# A nanobody against a NIPSNAP family protein

Target, a NIPSNAP family protein from Micromonosporaceae, possibly a single domain: MHYTIDPVQIEAFERFAREWMRLVAMHGGIHHGYFLPAEGASDRAEALFSFESLAAYERYRSRFGQDPEFVAADRIREESGCVLRYERTFMRPLLPG

Starting nanobody, numbered sequentially along the chain: QVQLVESGGGSVQAGGSLRLSCAASGSTSSINVSGWFRQAPGKEREGVAALNNYNGLTYYANSVKGRFTVSLDNAKNTVYLQMNSLKPEDTALYYCAATTEEVSLRYFFRIELYWGQGTQVTVSA

Predicted complex (target, then binder):
């Protein structure tokens, strides 16, 4: 996940990210963390998740508009304005060993 | 490419109701946010309502909150604006708009969008 964020709302973005990591873990994913601005652009953040398959990902995604906790997490970002744009990219891992 | 066609505009007395429809065609599965704008004579176009097709969340301008409802029929690729308790101040040309970009509802009103042709709503005192 690639986010364009409002830096003024970084604390709200952190609240959103903590909830989303918990929900990913509850719905069959593995979160590898959120990566917040440090040096360089102040309006970019990244997140990395893993799912065992695209089918598992689709089941997870199907819950977003229907699960109250996913809706509540999405409200954090919408009400605060901390996220402007976001983009999903699917990649295959290249792992050591 | 997305094409939008509005319908349902017309004239109504104050306190009345209208339902606007916006039929989408083309790459409709790529639409992430849909919404409505309006422009009264001599005024700038303003955002009215938006709906995130992805998570179901909605946004309303303060002037219409509680009176207008935006909704989506995925089977028909059609977005609706139910307008209740209409006031003369609601008189405007209403536009449907959509984006294939993944954006917040507030940012939706600040980017380049696909637009419909507009439908006139006139509310008599």
């Amino acid at each position: 996940m690639h986010y364009t964020i409002d830096p003024v709302q970084i604390e709200a973005f952190e609240r959103f990210a903590r909830e989303w990591m918990r929900l990913v873990a509850m719905h069959g994913g593995i979160h590898h963390g959120y990566f917040l601005p440090a040096e360089g652009a102040s309006d970019r953040a990244e997140a990395l998740f893993s799912f065992e398959s695209l089918a598992a990902y689709e089941r997870y995604r199907s819950r977003f508009g229907q699960d109250p906790e996913f809706v509540a997490a999405d409200r954090i970002r919408e009400e605060s304005g901390c996220v402007l744009r976001y983009e999903r990219t699917f990649m295959r891992p290249l792992l050591p060993g | 490419q997305v094409q939008l066609v509005e319908s349902g505009g017309g004239s109504v007395q104050a306190g009345g109701s209208l339902r606007l429809s916006c039929a989408a065609s083309g790459s409709t599965s790529s639409i992430n946010v849909s919404g409505w704008f309006r422009q009264a004579p001599g005024k700038e176009r303003e955002g009215v309502a938006a709906l995130n097709n992805y998570n179901g969340l909605t946004y309303y301008a303060n002037s219409v909150k509680g009176r207008f409802t935006v909704s989506l029929d995925n089977a028909k690729n059609t977005v609706y604006l139910q307008m209740n308790s209409l006031k003369p101040e609601d008189t405007a040309l209403y536009y449907c708009a959509a984006t294939t970009e993944e954006v917040s509802l507030r940012y939706f009103f600040r980017i380049e969008l696909y637009w419909g042709q507009g439908t006139q709503v006139t509310v008599s005192a």

Structures and changes in binding alike were computed by a model, and none was measured.

## CDR2 and CDR3 against helix and strand

The first step, leucine 57 to methionine in the binder's CDR2, was expected to lower affinity. Leu57 had rested against the target's helical Asp74, Arg75 and Glu78. The more flexible methionine may have fitted less snugly, but the variant could not be placed reliably.

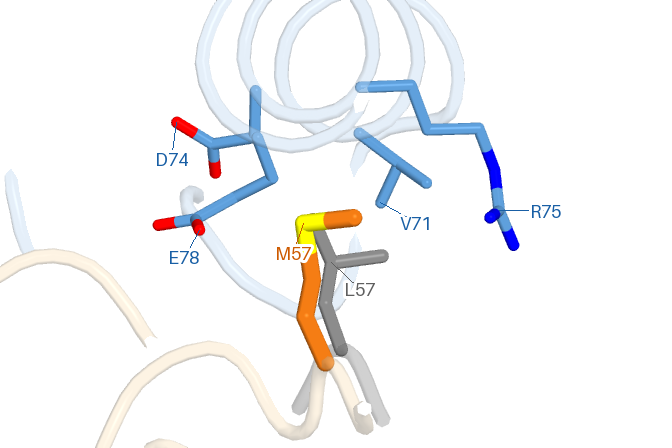
Leucine 57 to methionine near target Asp74, Arg75 and Glu78, with old side chains gray, new ones orange and target residues blue. Dashes in these pictures mark polar contacts in a single prediction; the text counts only contacts that most of the models share.

After glutamate 102 to threonine in CDR3, the binder showed a predicted loss in affinity. Glu102 had paired its backbone with target Tyr86 and formed a salt bridge to Arg88. Neutral threonine could not keep that bridge, and its complex remained uncertain.

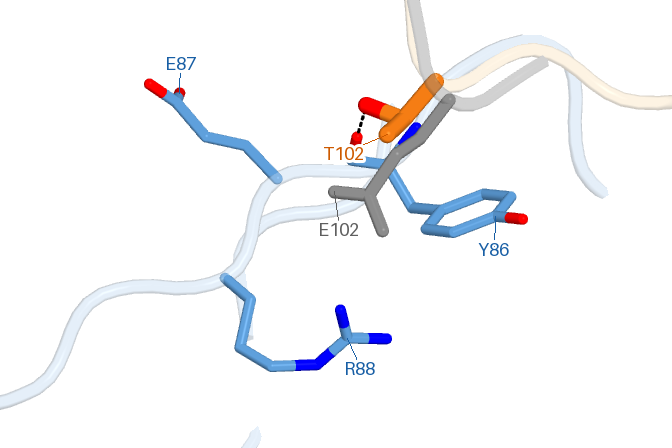
Glutamate 102 to threonine near target Tyr86 and Arg88.

Combining asparagine 55 to tyrosine, leucine 57 to methionine and glutamate 102 to threonine yielded a binder predicted to grip more firmly, and it became the working design. The pose shifted. Whereas Asn55 had hydrogen-bonded to target Asp74, Tyr55 bonded to the target's Tyr57 and Arg88 and lay against Arg61, Phe64, Tyr86 and Arg88. Binder Met57 met Phe64 and Asp74, while Thr102 kept the backbone pairing with Tyr86 and added a bond to its backbone. Two replacements unfavorable alone thus suited this combination, perhaps because the tyrosine anchored a new arrangement, although it was never introduced by itself.

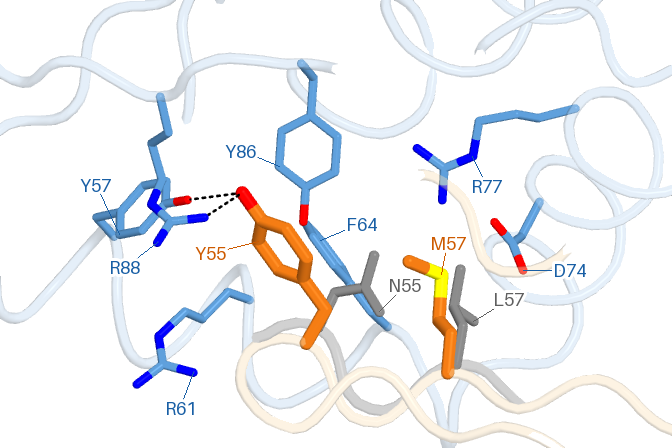
Asparagine 55 to tyrosine and leucine 57 to methionine near target Phe64, Asp74 and Tyr86, with the old binder laid onto the new pose.

Tyrosine 55 to aspartate, when modelled, appeared to impair binding. Of the ring's target partners, Asp55 retained only Phe64. A short, charged side chain probably could neither cover this aromatic patch nor reach the hydroxyl's partners.

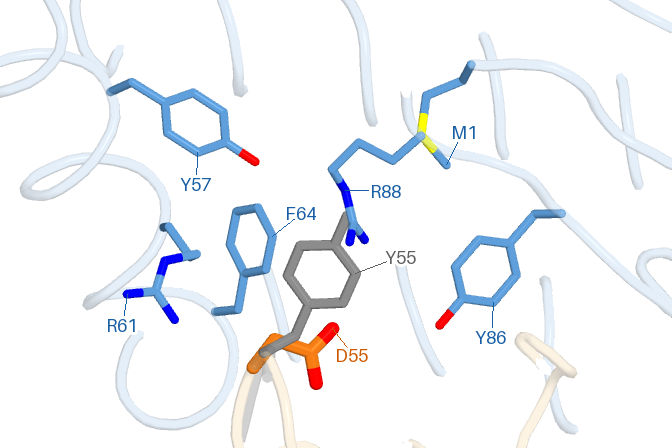
Tyrosine 55 to aspartate near target Tyr57, Phe64, Tyr86 and Arg88.

## Around Glu78, Arg61 and Leu84 of the target

Next to the working design, a variant with tyrosine 59 to tryptophan and leucine 105 to alanine was predicted to bind worse. Both original residues had leaned on target Glu78, and Leu105 had also bonded to it through its backbone. Trp59 found no lasting partner and Ala105 only grazed Glu78, so the loss may have come from uncovering that residue.

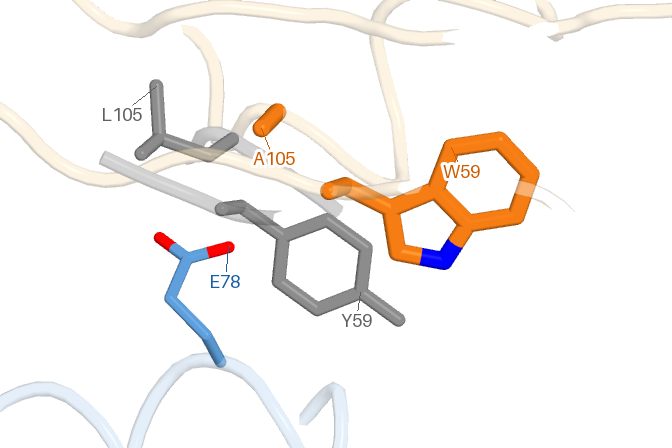
Leucine 105 to alanine and tyrosine 59 to tryptophan near target Glu78.

Together, tyrosine 54 to phenylalanine, tyrosine 59 to histidine and tyrosine 107 to phenylalanine were expected to lower affinity. Binder Phe54 stayed against target Arg61 and Arg88 but lost the side-chain hydrogen bond to Arg61 and the contact with Tyr57. His59 let go of Glu78, while Phe107 preserved the packing against Leu84 and Arg85. The contacts suggested a cost at 54 or 59, without separating them.

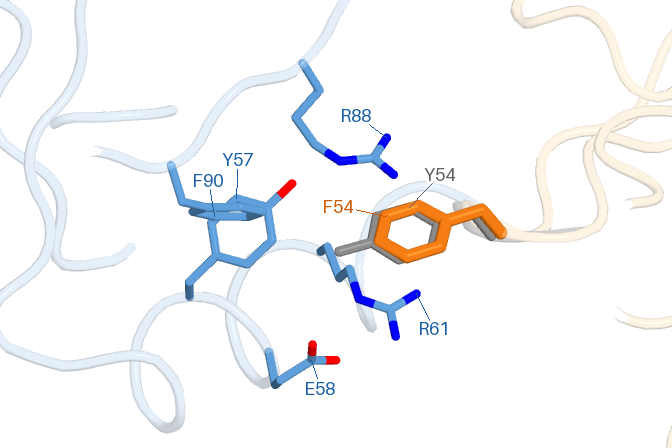
Tyrosine 54 to phenylalanine near target Tyr57, Arg61 and Arg88.

After tyrosine 54 to lysine and serine 104 to threonine, predicted affinity fell steeply, and the model could not settle on a complex. Lysine put a positive charge where a ring had lain against target Arg61 and Arg88. Threonine added a branch where Ser104 had fitted closely against Val83 and Leu84. Either repulsion or crowding could have been responsible.

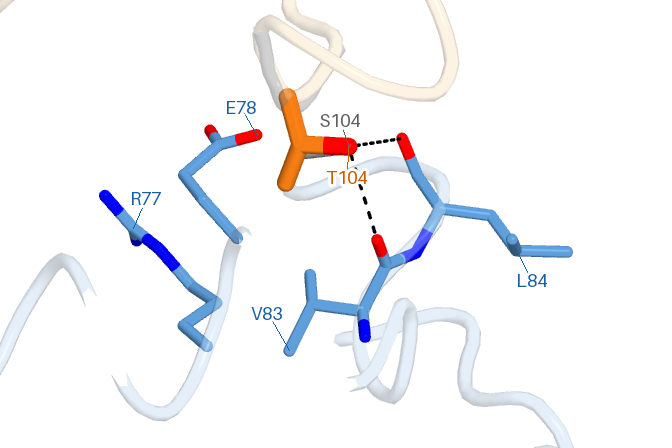
Serine 104 to threonine near target Val83 and Leu84.

Tyrosine 55 to leucine with glycine 56 to phenylalanine yielded a binder predicted to grip far less firmly, with no dependable placement. Leucine lacked the ring and hydroxyl that had engaged the target, and phenylalanine added bulk where binder Gly56 had brushed target Gly65. Their effects could not be told apart.

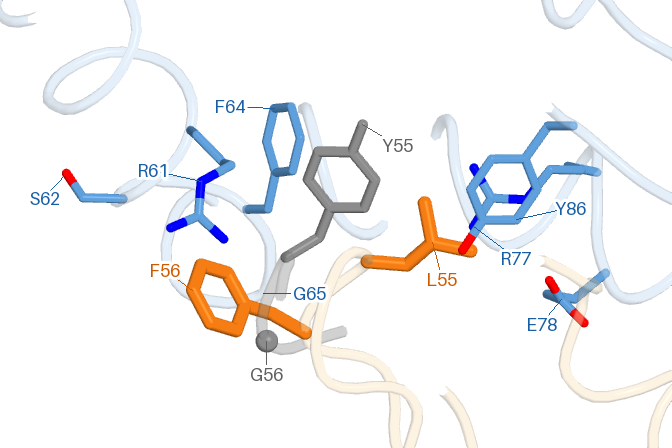
Tyrosine 55 to leucine and glycine 56 to phenylalanine near target Phe64, Gly65 and Tyr86.

Modelled alone, tyrosine 59 to tryptophan appeared to leave binding about the same, and Tyr59 was kept. The contact with target Glu78 again disappeared, so it seemed dispensable. That pointed to leucine 105 to alanine as the likelier cause of the earlier loss when the two were paired.

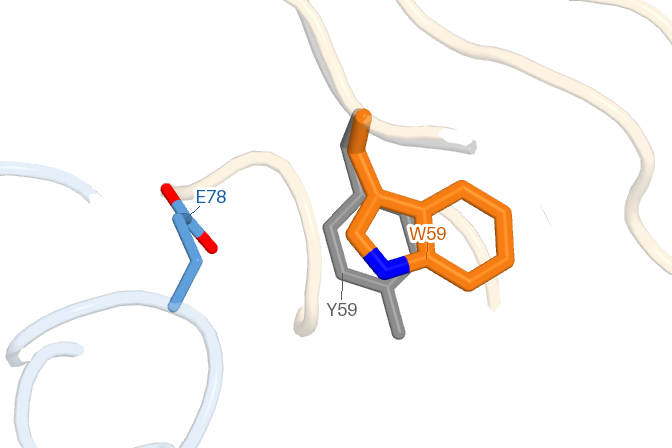
Tyrosine 59 to tryptophan near target Glu78.

## The strand from Leu84 to Arg88 and its surroundings

Next to the working design, the glutamate 101 to arginine variant was predicted to bind far worse. Glu101 had formed a salt bridge with target Arg85. No reliable complex emerged, plausibly because attraction had turned into repulsion.

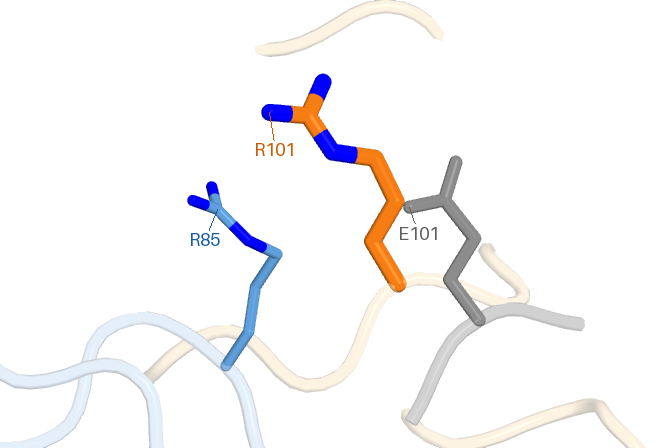
Glutamate 101 to arginine near target Arg85.

Serine 104 to glycine was expected to raise affinity and entered the working design. Gly104 gave up the serine's contacts with target Val83 but kept the backbone bond to Leu84. Binder Arg106 traded its hydrogen bonds to target Glu78 for packing against Glu78 and Glu79, and Tyr59 reached Glu79. Glycine's smallness or flexibility may have let the loop settle better.

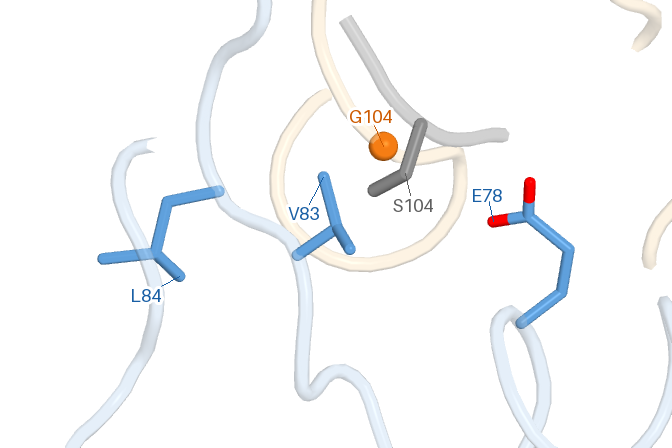
Serine 104 to glycine near target Val83 and Leu84.

After serine 34 to methionine in CDR1 and leucine 113 to asparagine in CDR3, the binder showed a predicted gain in affinity, and both were carried forward. Neither position consistently touched the target, before or after. Elsewhere, binder Tyr54 gained a hydrogen bond to target Tyr57 and contact with Phe64, and Tyr55 exchanged Arg61 for Trp20, while Met57 left Phe64 and Arg106 left Glu78. The effect was presumably indirect, and the contacts did not explain it.

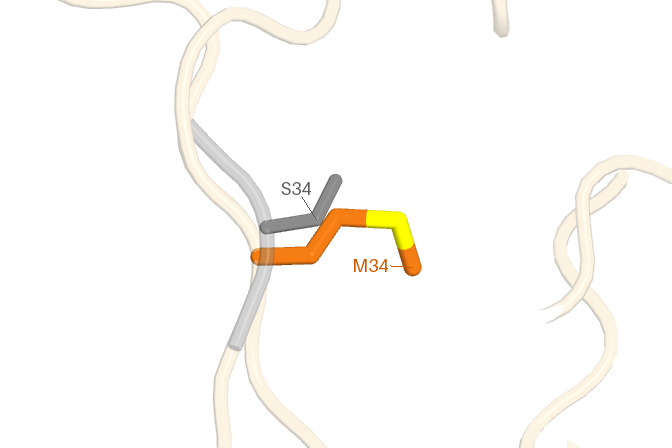
Serine 34 to methionine, with no target residue close enough to be drawn.

Threonine 102 to glycine with glycine 104 to serine yielded a binder predicted to grip less firmly. The backbone pairings with target Tyr86 and Leu84 survived, and Ser104 regained its bond to Val83. However, the threonine's additional contacts with Tyr86 vanished, and binder Met57 and Thr58 lost hold of target Arg75. The loss fitted the earlier preference for Gly104, though either replacement could have contributed.

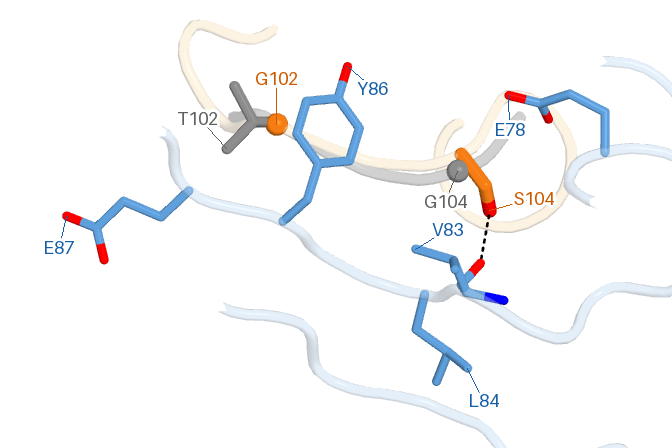
Glycine 104 to serine and threonine 102 to glycine near target Val83, Leu84 and Tyr86.

Threonine 58 to leucine and arginine 110 to tyrosine, modelled together, appeared to impair binding severely. Thr58 had bonded through its backbone to target Arg75, and Arg110 had only skimmed Leu84. The variant could not be positioned with confidence, and these modest contacts did not explain so large a loss.

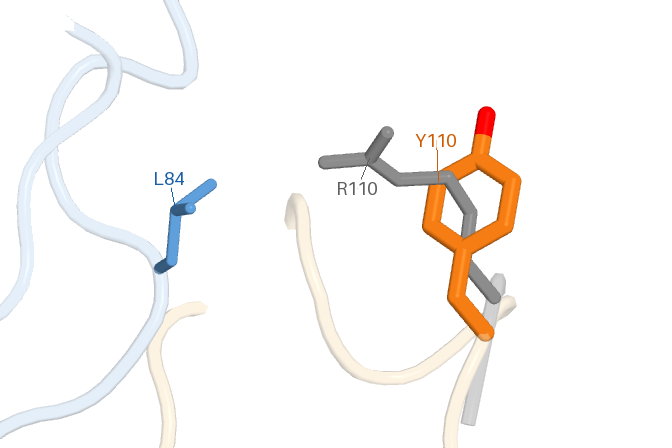
Arginine 110 to tyrosine near target Leu84, with the variant laid onto the earlier design's pose.

Next to the working design, the threonine 102 to arginine variant was predicted to bind about equally well, and Thr102 stayed. Arg102 kept the backbone pairing and packing with target Tyr86, although it lost the additional hydrogen bond and brought a like charge near Arg88. In this pose, those retained contacts apparently mattered more than charge.

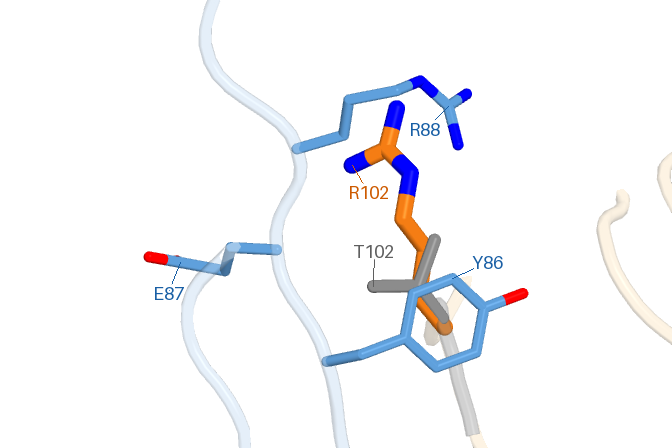
Threonine 102 to arginine near target Tyr86 and Arg88.

Tyrosine 59 to tryptophan, glutamate 101 to lysine and glycine 104 to arginine were together expected to lower affinity sharply, and gave no trustworthy complex. Tyr59 had touched target Glu79, but tryptophan had been tolerated there before. The likelier causes were Lys101, reversing the charge opposite target Arg85, and Arg104, adding bulk beside Leu84.

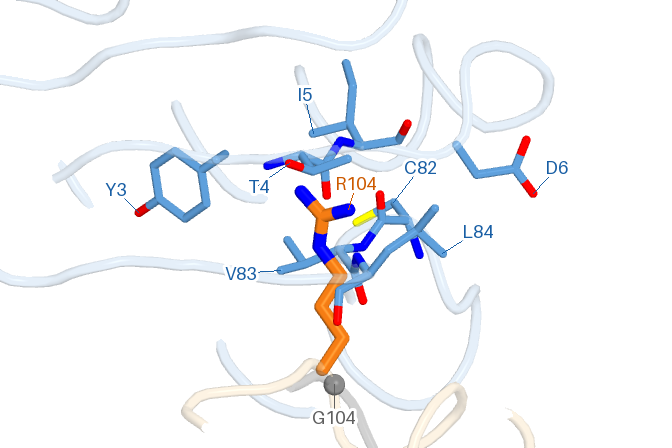
Glycine 104 to arginine near target Val83 and Leu84, with the variant laid onto the earlier design's pose.

## The aromatic contacts of CDR2 and CDR3

After tyrosine 55 to tryptophan, valine 103 to aspartate and tyrosine 107 to threonine, the binder showed a large predicted loss in affinity, and its position was unresolved. Tyr55 had sat among target Trp20, Phe64, Asp74, Arg77 and Tyr86, bonding to Arg88, and tryptophan may have been too large. Aspartate introduced charge where Val103 had lightly met the strand, and threonine removed the ring lying against Leu84 and Arg85. No single cause was isolated.

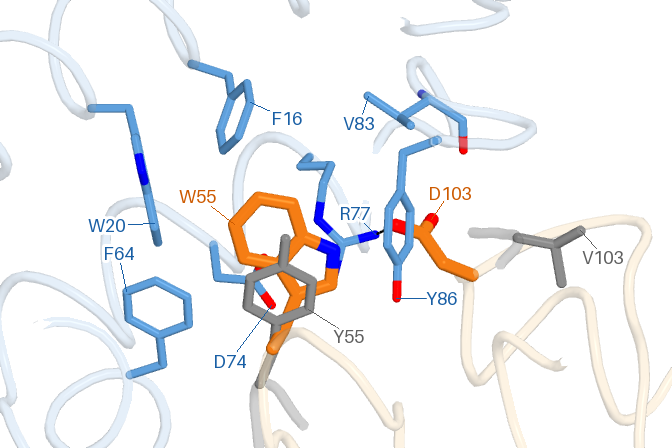
Tyrosine 55 to tryptophan and valine 103 to aspartate near target Trp20, Phe64 and Tyr86.

Tyrosine 55 to phenylalanine with tyrosine 107 to tryptophan yielded a binder predicted to grip much less firmly, again without a reliable placement. Phe55 lacked the hydroxyl for bonding to target Arg88, and Trp107 enlarged the ring against Leu84 and Arg85. Either might have been costly despite remaining aromatic.

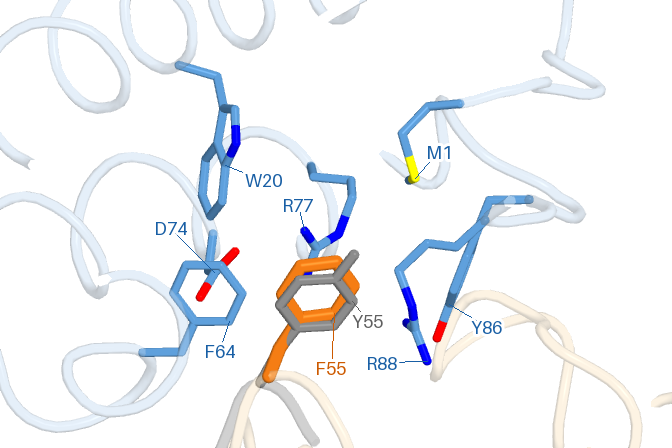
Tyrosine 55 to phenylalanine near target Trp20, Phe64, Tyr86 and Arg88.

## The interface as a whole

The best design carried Met34, Tyr55, Met57, Thr102, Gly104 and Asn113. It was predicted to bind far better than the starting nanobody, although confidence in its interface was only moderate.

Final sequence: QVQLVESGGGSVQAGGSLRLSCAASGSTSSINVMGWFRQAPGKEREGVAALNNYYGMTYYANSVKGRFTVSLDNAKNTVYLQMNSLKPEDTALYYCAATTETVGLRYFFRIENYWGQGTQVTVSA

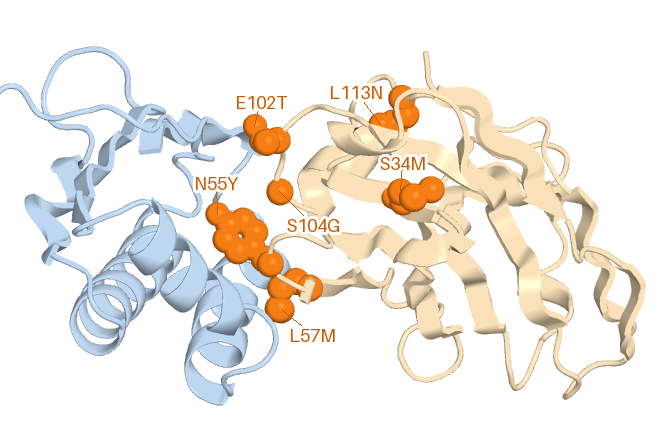
The whole final complex, with the target pale blue, the binder pale orange and side chains differing from the start as orange spheres.

In CDR2, the predictions favored tyrosine at 55, combining a ring among the target's Trp20, Phe64 and Tyr86 with a hydrogen bond to Arg88. Binder Tyr54 added similar chemistry at target Tyr57, Arg61 and Phe64. Met57 lay against the helix at Val71, Asp74 and Arg75, but was favored only in combination. Position 59 tolerated tryptophan.

In CDR3, the predictions favored backbone pairing with the target's strand, through glycine at 104 opposite Leu84 and threonine or arginine at 102 opposite Tyr86. They also favored an acidic residue at 101 facing target Arg85 and, on evidence from combined replacements, leucine at 105 against Glu78 and a ring of tyrosine's size at 107. They argued against positive charge at 101 and aspartate at 55 and, less certainly, against bulk at 56 or 104 and any other substitute tried for Tyr54 or Tyr55.